The target was the small subunit of bacterial exodeoxyribonuclease 7, with the sequence MKDQLTFEQALQRVEEIVSTLERGNIPLEEAITLYEEGKRLLEFCRKKLEAAELKVKELIKDKEGYRLRELK

The starting design was a 92-residue minibinder: NLEELRAEFEAEIEEMPEAIQEVLRDTLEREMPAVMKAKKVVEREAGGFSPEDKERLVVAIGILRITRAFIKEIAPYLEEEAAEALGLPPNQ

A model of the two together, with the target as the first chain:
């Protein structure tokens, strides 16, 4: 379908990984592989949130700066 | 271990905007018992793992589970802030 993972798809995949790990009856090598995948997915999600947070802060600063100039 | 893991998440909460801190604390309080339940299952079901590897698996579960739960709470907060900054209704 799409070449890139969406935020929601990443979270859903992490949920599946956690459920698999919580069963506790998988080979160690598979557990390590799943954990590494889960970490990459969550790091992807964290980066998306960080970028969104920075954009919100920039928007707020621009509006406050504009209003201060109007008040002189 | 899980006590150190909990402490790391508590410290992360303190770095978050005050408006969302209580929600994240409630989330951590809900998720820690789930991780403890997973610890008991791992101790019972992962018979081929060394005690060290069982602990590593439990910590891994805790990291993934709690981090995912935090991200799910933070995302709507940021979307609401972005909508408010753009003058959009907060229920978008």
């Amino acid at each position: 379908m799409k070449d890139q993972l969406t935020f929601e798809q990443a979270l859903q995949r992490v949920e599946e990984i956690v459920s698999t790990l919580e069963r506790g009856n998988i080979p160690l090598e598979e557990a390590i592989t799943l954990y590494e995948e889960g970490k990459r997915l969550l790091e992807f999600c964290r980066k998306k949130l960080e970028a969104a947070e920075l954009k919100v802060k920039e928007l707020i600063k621009d509006k406050e700066g504009y209003r201060l100039r109007e008040l002189k | 271990n899980l006590e150190e893991l909990r402490a790391e998440f508590e410290a992360e909460i303190e770095e978050m905007p005050e408006a969302i801190q209580e929600v994240l604390r409630d989330t951590l309080e809900r998720e820690m018992p789930a991780v403890m339940k997973a610890k008991k299952v791992v101790e019972r079901e992962a018979g081929g793992f060394s005690p060290e590897d069982k602990e590593r698996l439990v910590v891994a579960i805790g990291i993934l589970r709690i981090t995912r739960a935090f991200i799910k709470e933070i995302a709507p907060y940021l979307e609401e802030e972005a909508a408010e900054a753009l003058g959009l209704p907060p229920n978008q």

The site ran along the target's helices, over nonpolar residues such as F7, V18, L21, Y35, L42 and L49, and included the loop from G24 to P27. The binder's third helix supplied most of the contacts, while its second helix and the following loop met target residues E22 to L28. All structures and rankings here came from prediction, and no affinity was measured. Each candidate was compared with the parent sequence, the best design up to that point, and replaced it only by ranking better.

The first candidate combined V41I and E45I in the binder's second helix, where V41 lay against target R23 and E45 against target G24. It ranked far worse. I45 still met G24, but I41 only grazed target E22, and the backbone hydrogen bond between binder A46 and G24 disappeared. Either isoleucine might have disturbed the close approach to the target loop.

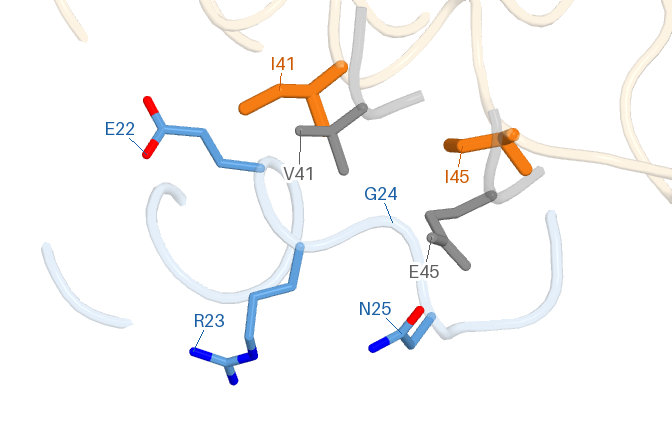
V41I and E45I near target E22, R23, G24 and N25, with old side chains in gray, new ones in orange and target residues in blue. Each close-up shows one of several predicted models, with close polar atoms joined by dashes; the description keeps to bonds found in a majority of the models.

R30E reversed a charge in the second helix, at a residue with no persistent target contact. Predicted affinity was essentially unchanged. The glutamate made no lasting contact either, which probably explained the indifference.

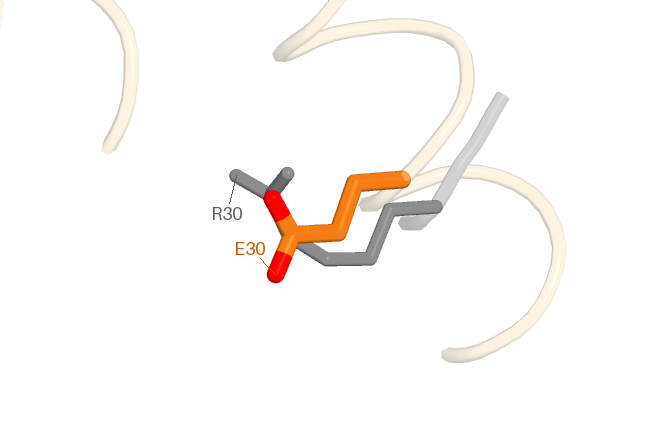
R30E, with no target residue near enough to be drawn.

Next, E45N shortened and neutralized the side chain touching target G24, while E73M replaced a third-helix residue that had no stable partner on the target. The candidate underperformed badly in silico. It could not be placed on the target with confidence, leaving no contacts to interpret and no way to separate the two substitutions.

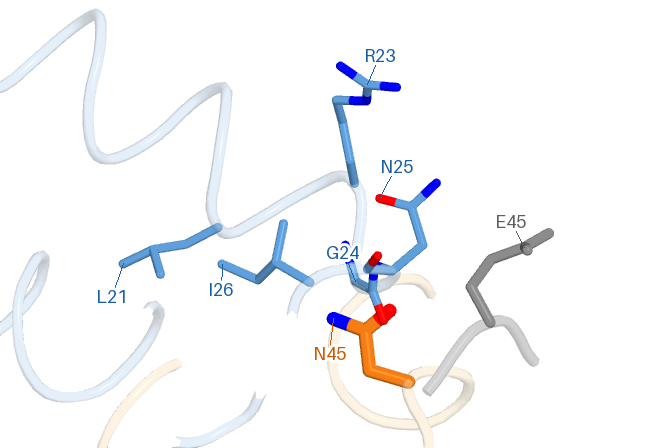
E45N overlaid on the parent's pose, near target L21 and R23 to I26.

In the loop after the binder's second helix, F49 rested against target P27 and L28. With F49K, predicted affinity decreased sharply. No reliable complex emerged, plausibly because a charged amine was a poor replacement for an aromatic ring on this nonpolar patch.

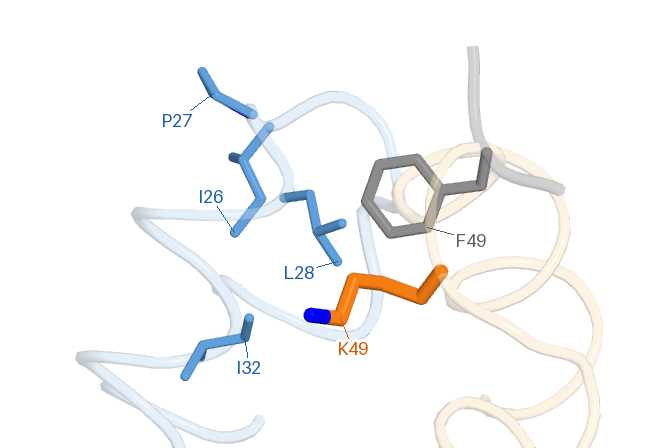
F49K overlaid on the parent's pose, near target I26, P27, L28 and I32.

F49M exchanged the same ring, beside target P27 and L28, for a flexible, uncharged side chain. This candidate ranked better and became the parent sequence. M49 kept the L28 contact but gave up P27. Methionine may have fitted the leucine more comfortably while keeping the patch nonpolar, although the contacts alone did not explain the gain.

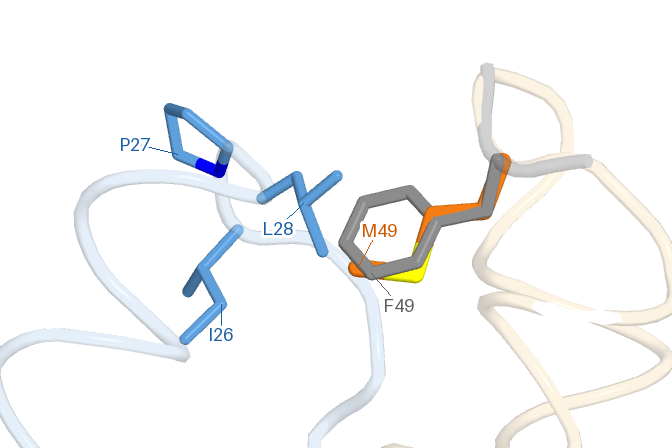
F49M beside target I26, P27 and L28.

E45A and M49R were then introduced together. In the new parent, binder E45 touched target G24 and N25, and M49 touched target L28. Predicted affinity was much lower, and no dependable binding arrangement was found. A positive charge at binder position 49 was a likely cause, given the lysine result, but trimming E45 could also have contributed.

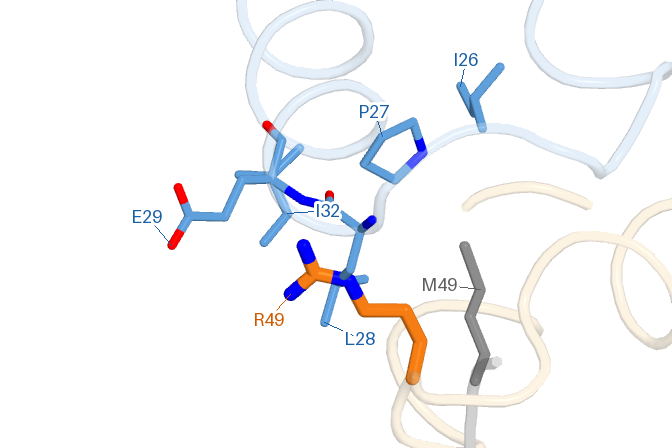
M49R overlaid on the parent's pose, near target I26 to E29 and I32.

A38L enlarged a small second-helix residue that sat against target E22. The candidate fell far below the parent in silico. L38 still touched E22, and binder K72 gained a salt bridge to target E15. However, binder E45 lost its contact with target G24, A46 lost its hydrogen bond to the same glycine, and D53 parted from target L28. The extra bulk probably pushed this end of the binder away from the loop.

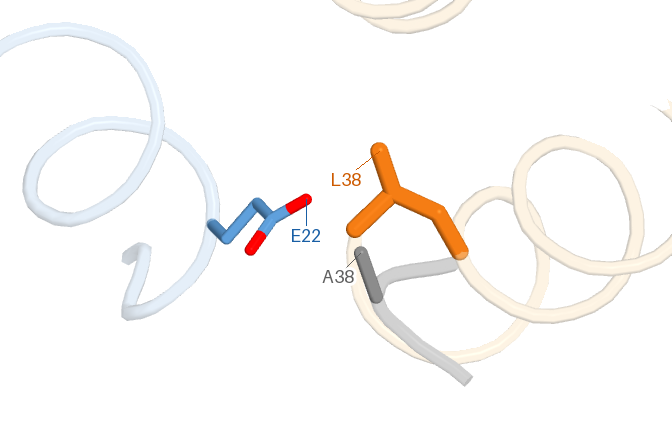
A38L beside target E22.

The next candidate paired E45Q, beside target G24 and N25, with L78P, where the third helix touched target L49. It ranked worse. Q45 retained only G24, and P78 had no lasting target contact. Binder R65 also lost its packing against target V18, and I71 against target L49. Proline lacks the amide hydrogen needed for helical hydrogen bonding, so distortion of the helix was plausible, though neither substitution was tested alone.

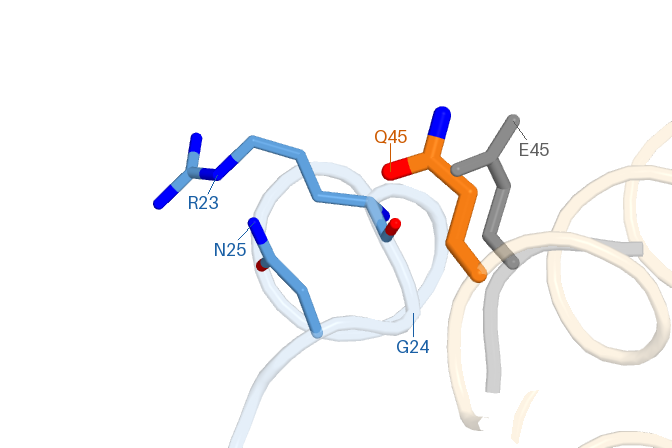
E45Q near target R23, G24 and N25.

L57G removed a third-helix side chain that covered target L21, and E79D shortened one with no consistent target contact. Predicted affinity decreased greatly. G57 no longer reached the target, and D79 only brushed target K55 and L59. Binder A75 left target F7, while binder P17 gained contacts with target V56 and I60, suggesting that the binder had shifted. Losing a hydrophobic contact and placing glycine in a helix seemed the likelier cause, but E79D could not be excluded.

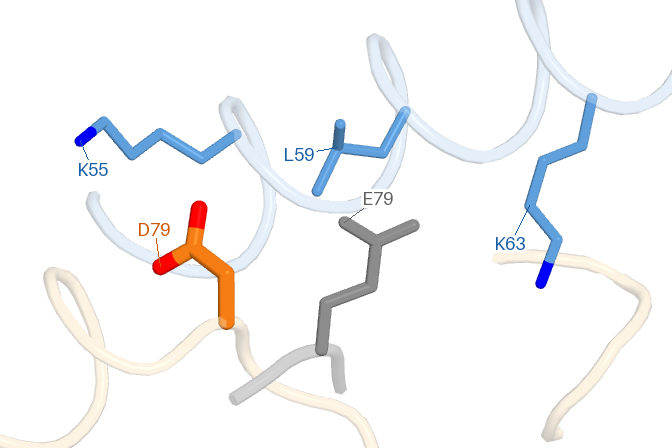
E79D near target K55, L59 and K63.

E45N was tried again, this time with E81K. Binder E45 lay against target G24 and N25, and E81 only skimmed target L59. The pair outperformed the parent in silico, and both substitutions were carried forward. N45 kept the G24 contact and formed a hydrogen bond to the backbone of target R23, while K81 lightly touched target V56. The short amide seemed suited to that backbone, although the charge reversal at 81 might also have helped. E45N had fared poorly alongside E73M, before F49M was adopted, so its surrounding sequence appeared to matter.

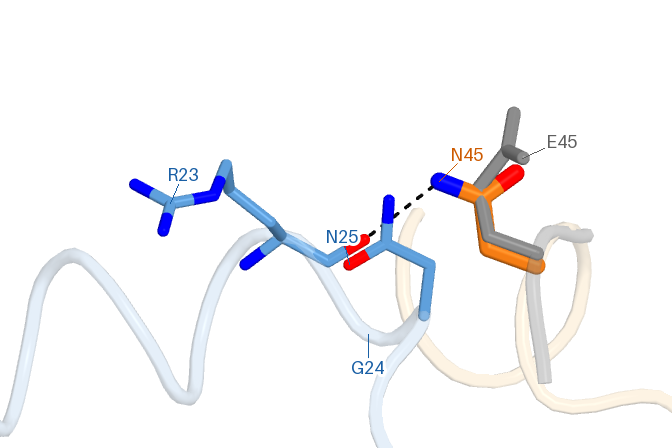
E45N beside target R23, G24 and N25.

R65K altered a third-helix residue that packed against target V18 and formed a salt bridge with target E22. The ranking hardly moved. Lysine preserved both interactions, presumably because it also offered a long aliphatic stem ending in a positive charge.

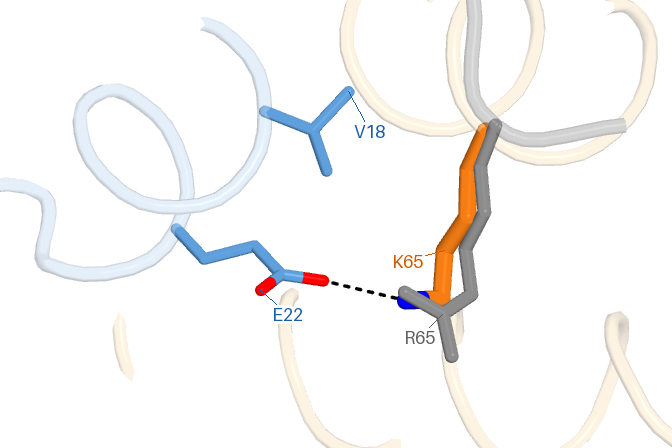
R65K beside target V18 and E22.

Near the end of the third helix, binder E84 made a hydrogen bond from its backbone to target K63. E84D left predicted affinity about the same. The bond persisted and the negative charge was conserved, so side-chain length seemed to matter little.

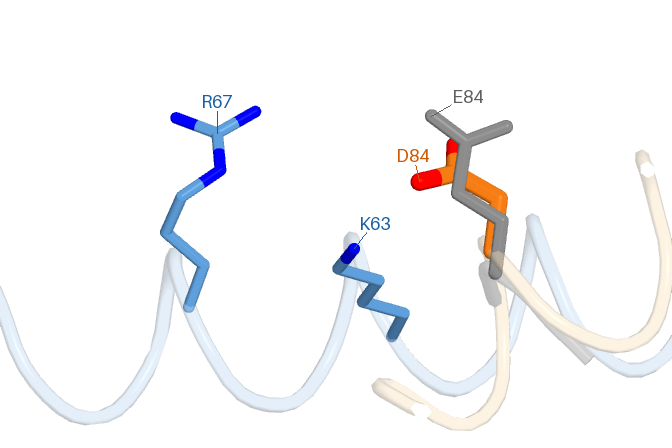
E84D near target K63 and R67.

A75S and L78V changed two third-helix residues, the alanine lying on target F7 and the leucine on target L49, A52 and E53. Predicted affinity was far lower. S75 still met F7, but V78 reached only L49, and binder A85 lost its contact with target L59. Valine is shorter than leucine and less favorable in helices, while serine put a hydroxyl beside an aromatic ring. Either change could have loosened the packing.

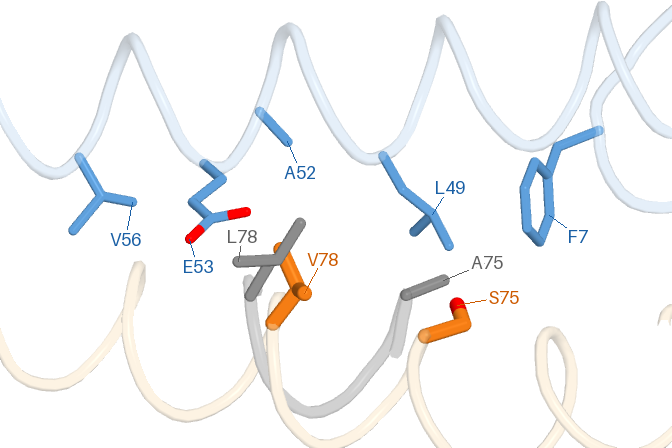
A75S and L78V near target F7, L49, A52, E53 and V56.

R65Q was combined with E84K. Binder R65 had engaged target V18 and E22, and the backbone of E84 had bonded to target K63. This candidate underperformed in silico. Q65 kept V18 but lost the salt bridge, and K84 made no sustained contact. Binder K81 settled against target V56, while the bond from binder A46 to target G24 was lost. Removing a charge pair and placing lysine near K63 were both plausible costs.

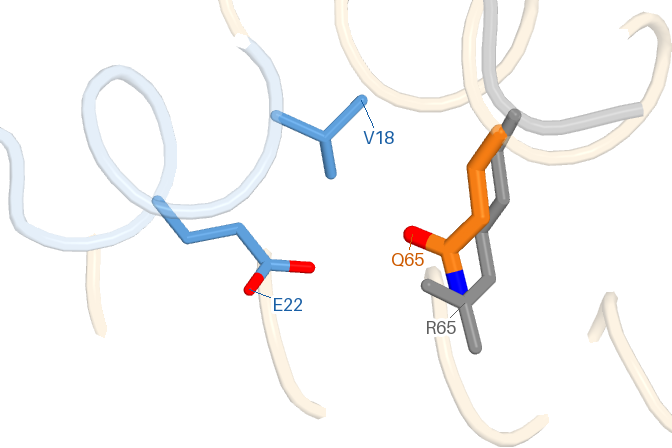
R65Q beside target V18 and E22.

I63V removed one carbon from a third-helix residue touching target Y35. The candidate ranked level with the parent. Valine still reached the tyrosine, suggesting that the extra carbon had added little.

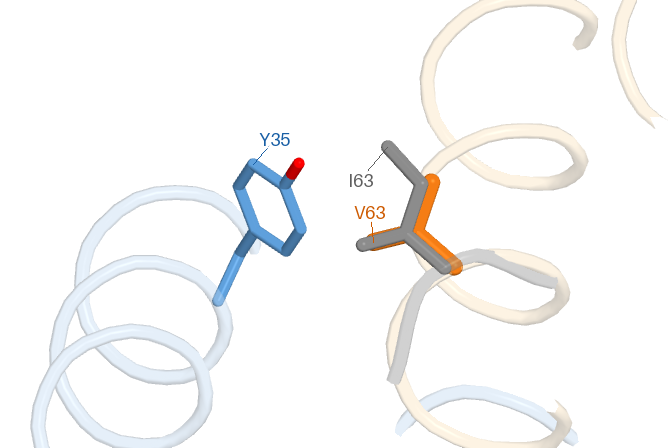
I63V beside target Y35.

Binder R68, also in the third helix, hydrogen-bonded to the backbone of target L11, packed against V14 and E15, and formed a salt bridge with E15. R68H produced no appreciable change in predicted affinity. Histidine lost the E15 interactions but kept the hydrogen bond and packed against both L11 and V14. The salt bridge was apparently dispensable, or the new packing offset its loss.

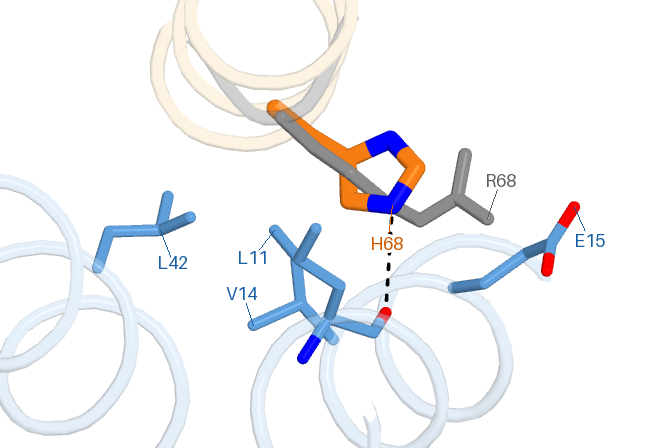
R68H near target L11, V14, E15 and L42.

P89N lay in the binder's C-terminal tail, where the proline had no regular contact with the target. The two sequences performed about equally in silico. Asparagine also stayed clear of the target, consistent with a position outside the interface.

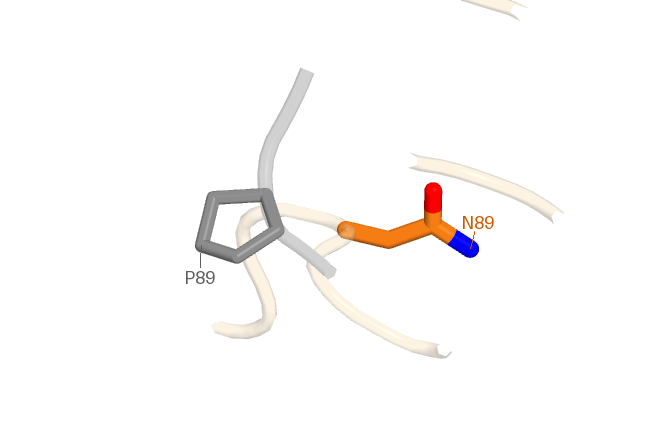
P89N with the parent overlaid on the candidate's pose, and no target residue close enough to be drawn.

L64K changed a residue in the middle of the third helix that nestled among target V18, Y35, G38, K39 and L42. The candidate ranked far worse and yielded no trustworthy model of the complex. Burying a charge in this largely nonpolar hollow, next to a target lysine, was probably too costly.

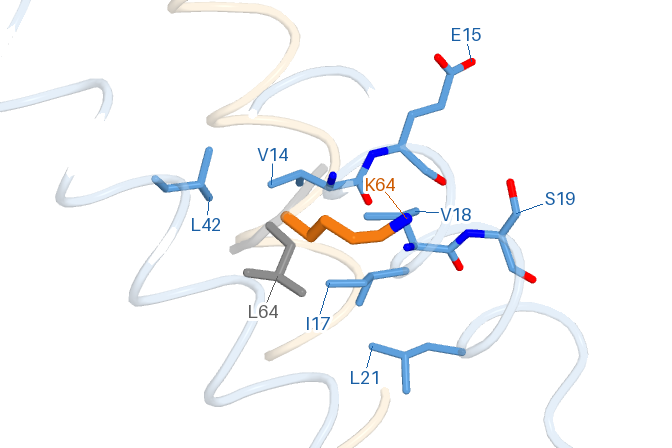
L64K overlaid on the parent's pose, near target residues including V14, V18, L21 and L42.

K72R exchanged one basic residue for another at a third-helix position that only grazed target L11. Predicted affinity held roughly steady. Arginine made the same marginal contact, so it likely added little to the interface.

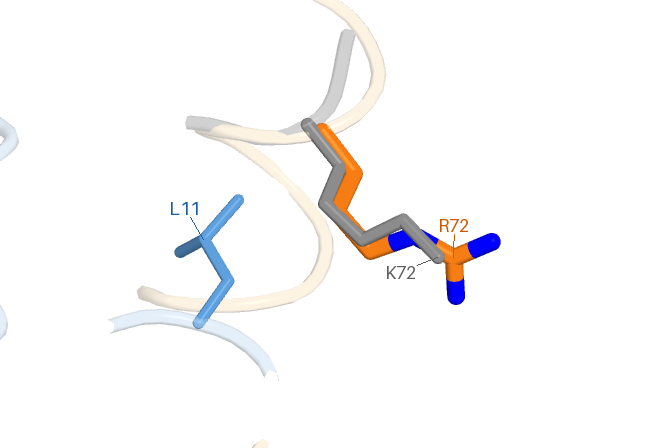
K72R near target L11.

The best design carried E45N, F49M and E81K. It ranked far better than the starting design, and its interface was predicted with confidence. Its sequence was NLEELRAEFEAEIEEMPEAIQEVLRDTLEREMPAVMKAKKVVERNAGGMSPEDKERLVVAIGILRITRAFIKEIAPYLEEKAAEALGLPPNQ

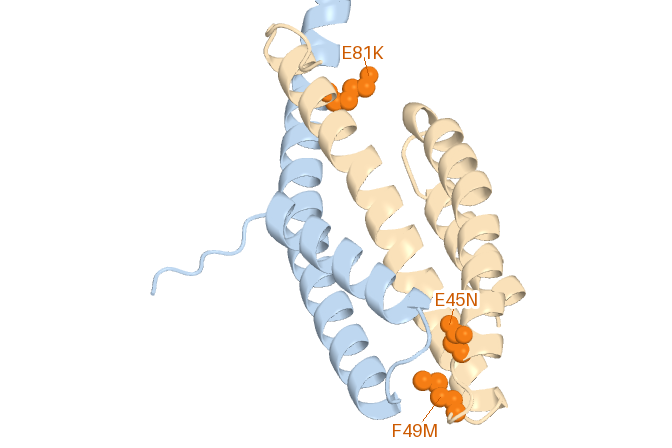
The final complex, with the target in pale blue, the binder in pale orange and side chains that differ from the start as orange spheres.

The predictions favored a nonpolar face on the binder's third helix, with L64 in the hollow beside target V18, Y35 and L42. Binder L57 on target L21, A75 on F7 and L78 on L49 also appeared worth preserving, although each was changed only as part of a pair. Binder I71 lay among target F7, L11, C45 and L49 but was never varied. Along this face, arginine or lysine at binder position 65 paired with target E22, arginine or histidine at 68 bonded to the backbone of target L11, and either acidic residue served at 84.

Around the target's loop, the predictions favored a close fit: a small residue at binder position 38, an intact backbone bond from binder A46 to target G24, and a nonpolar side chain at binder 49 against target L28, with methionine preferred to phenylalanine. Asparagine at binder 45, bonded to the backbone of target R23, was favored in combination with K81. The changes to avoid were a positive charge at binder 49 or 64, extra bulk at 38 and, less certainly, substitutions that shortened the third helix's contacting leucines or disrupted its backbone.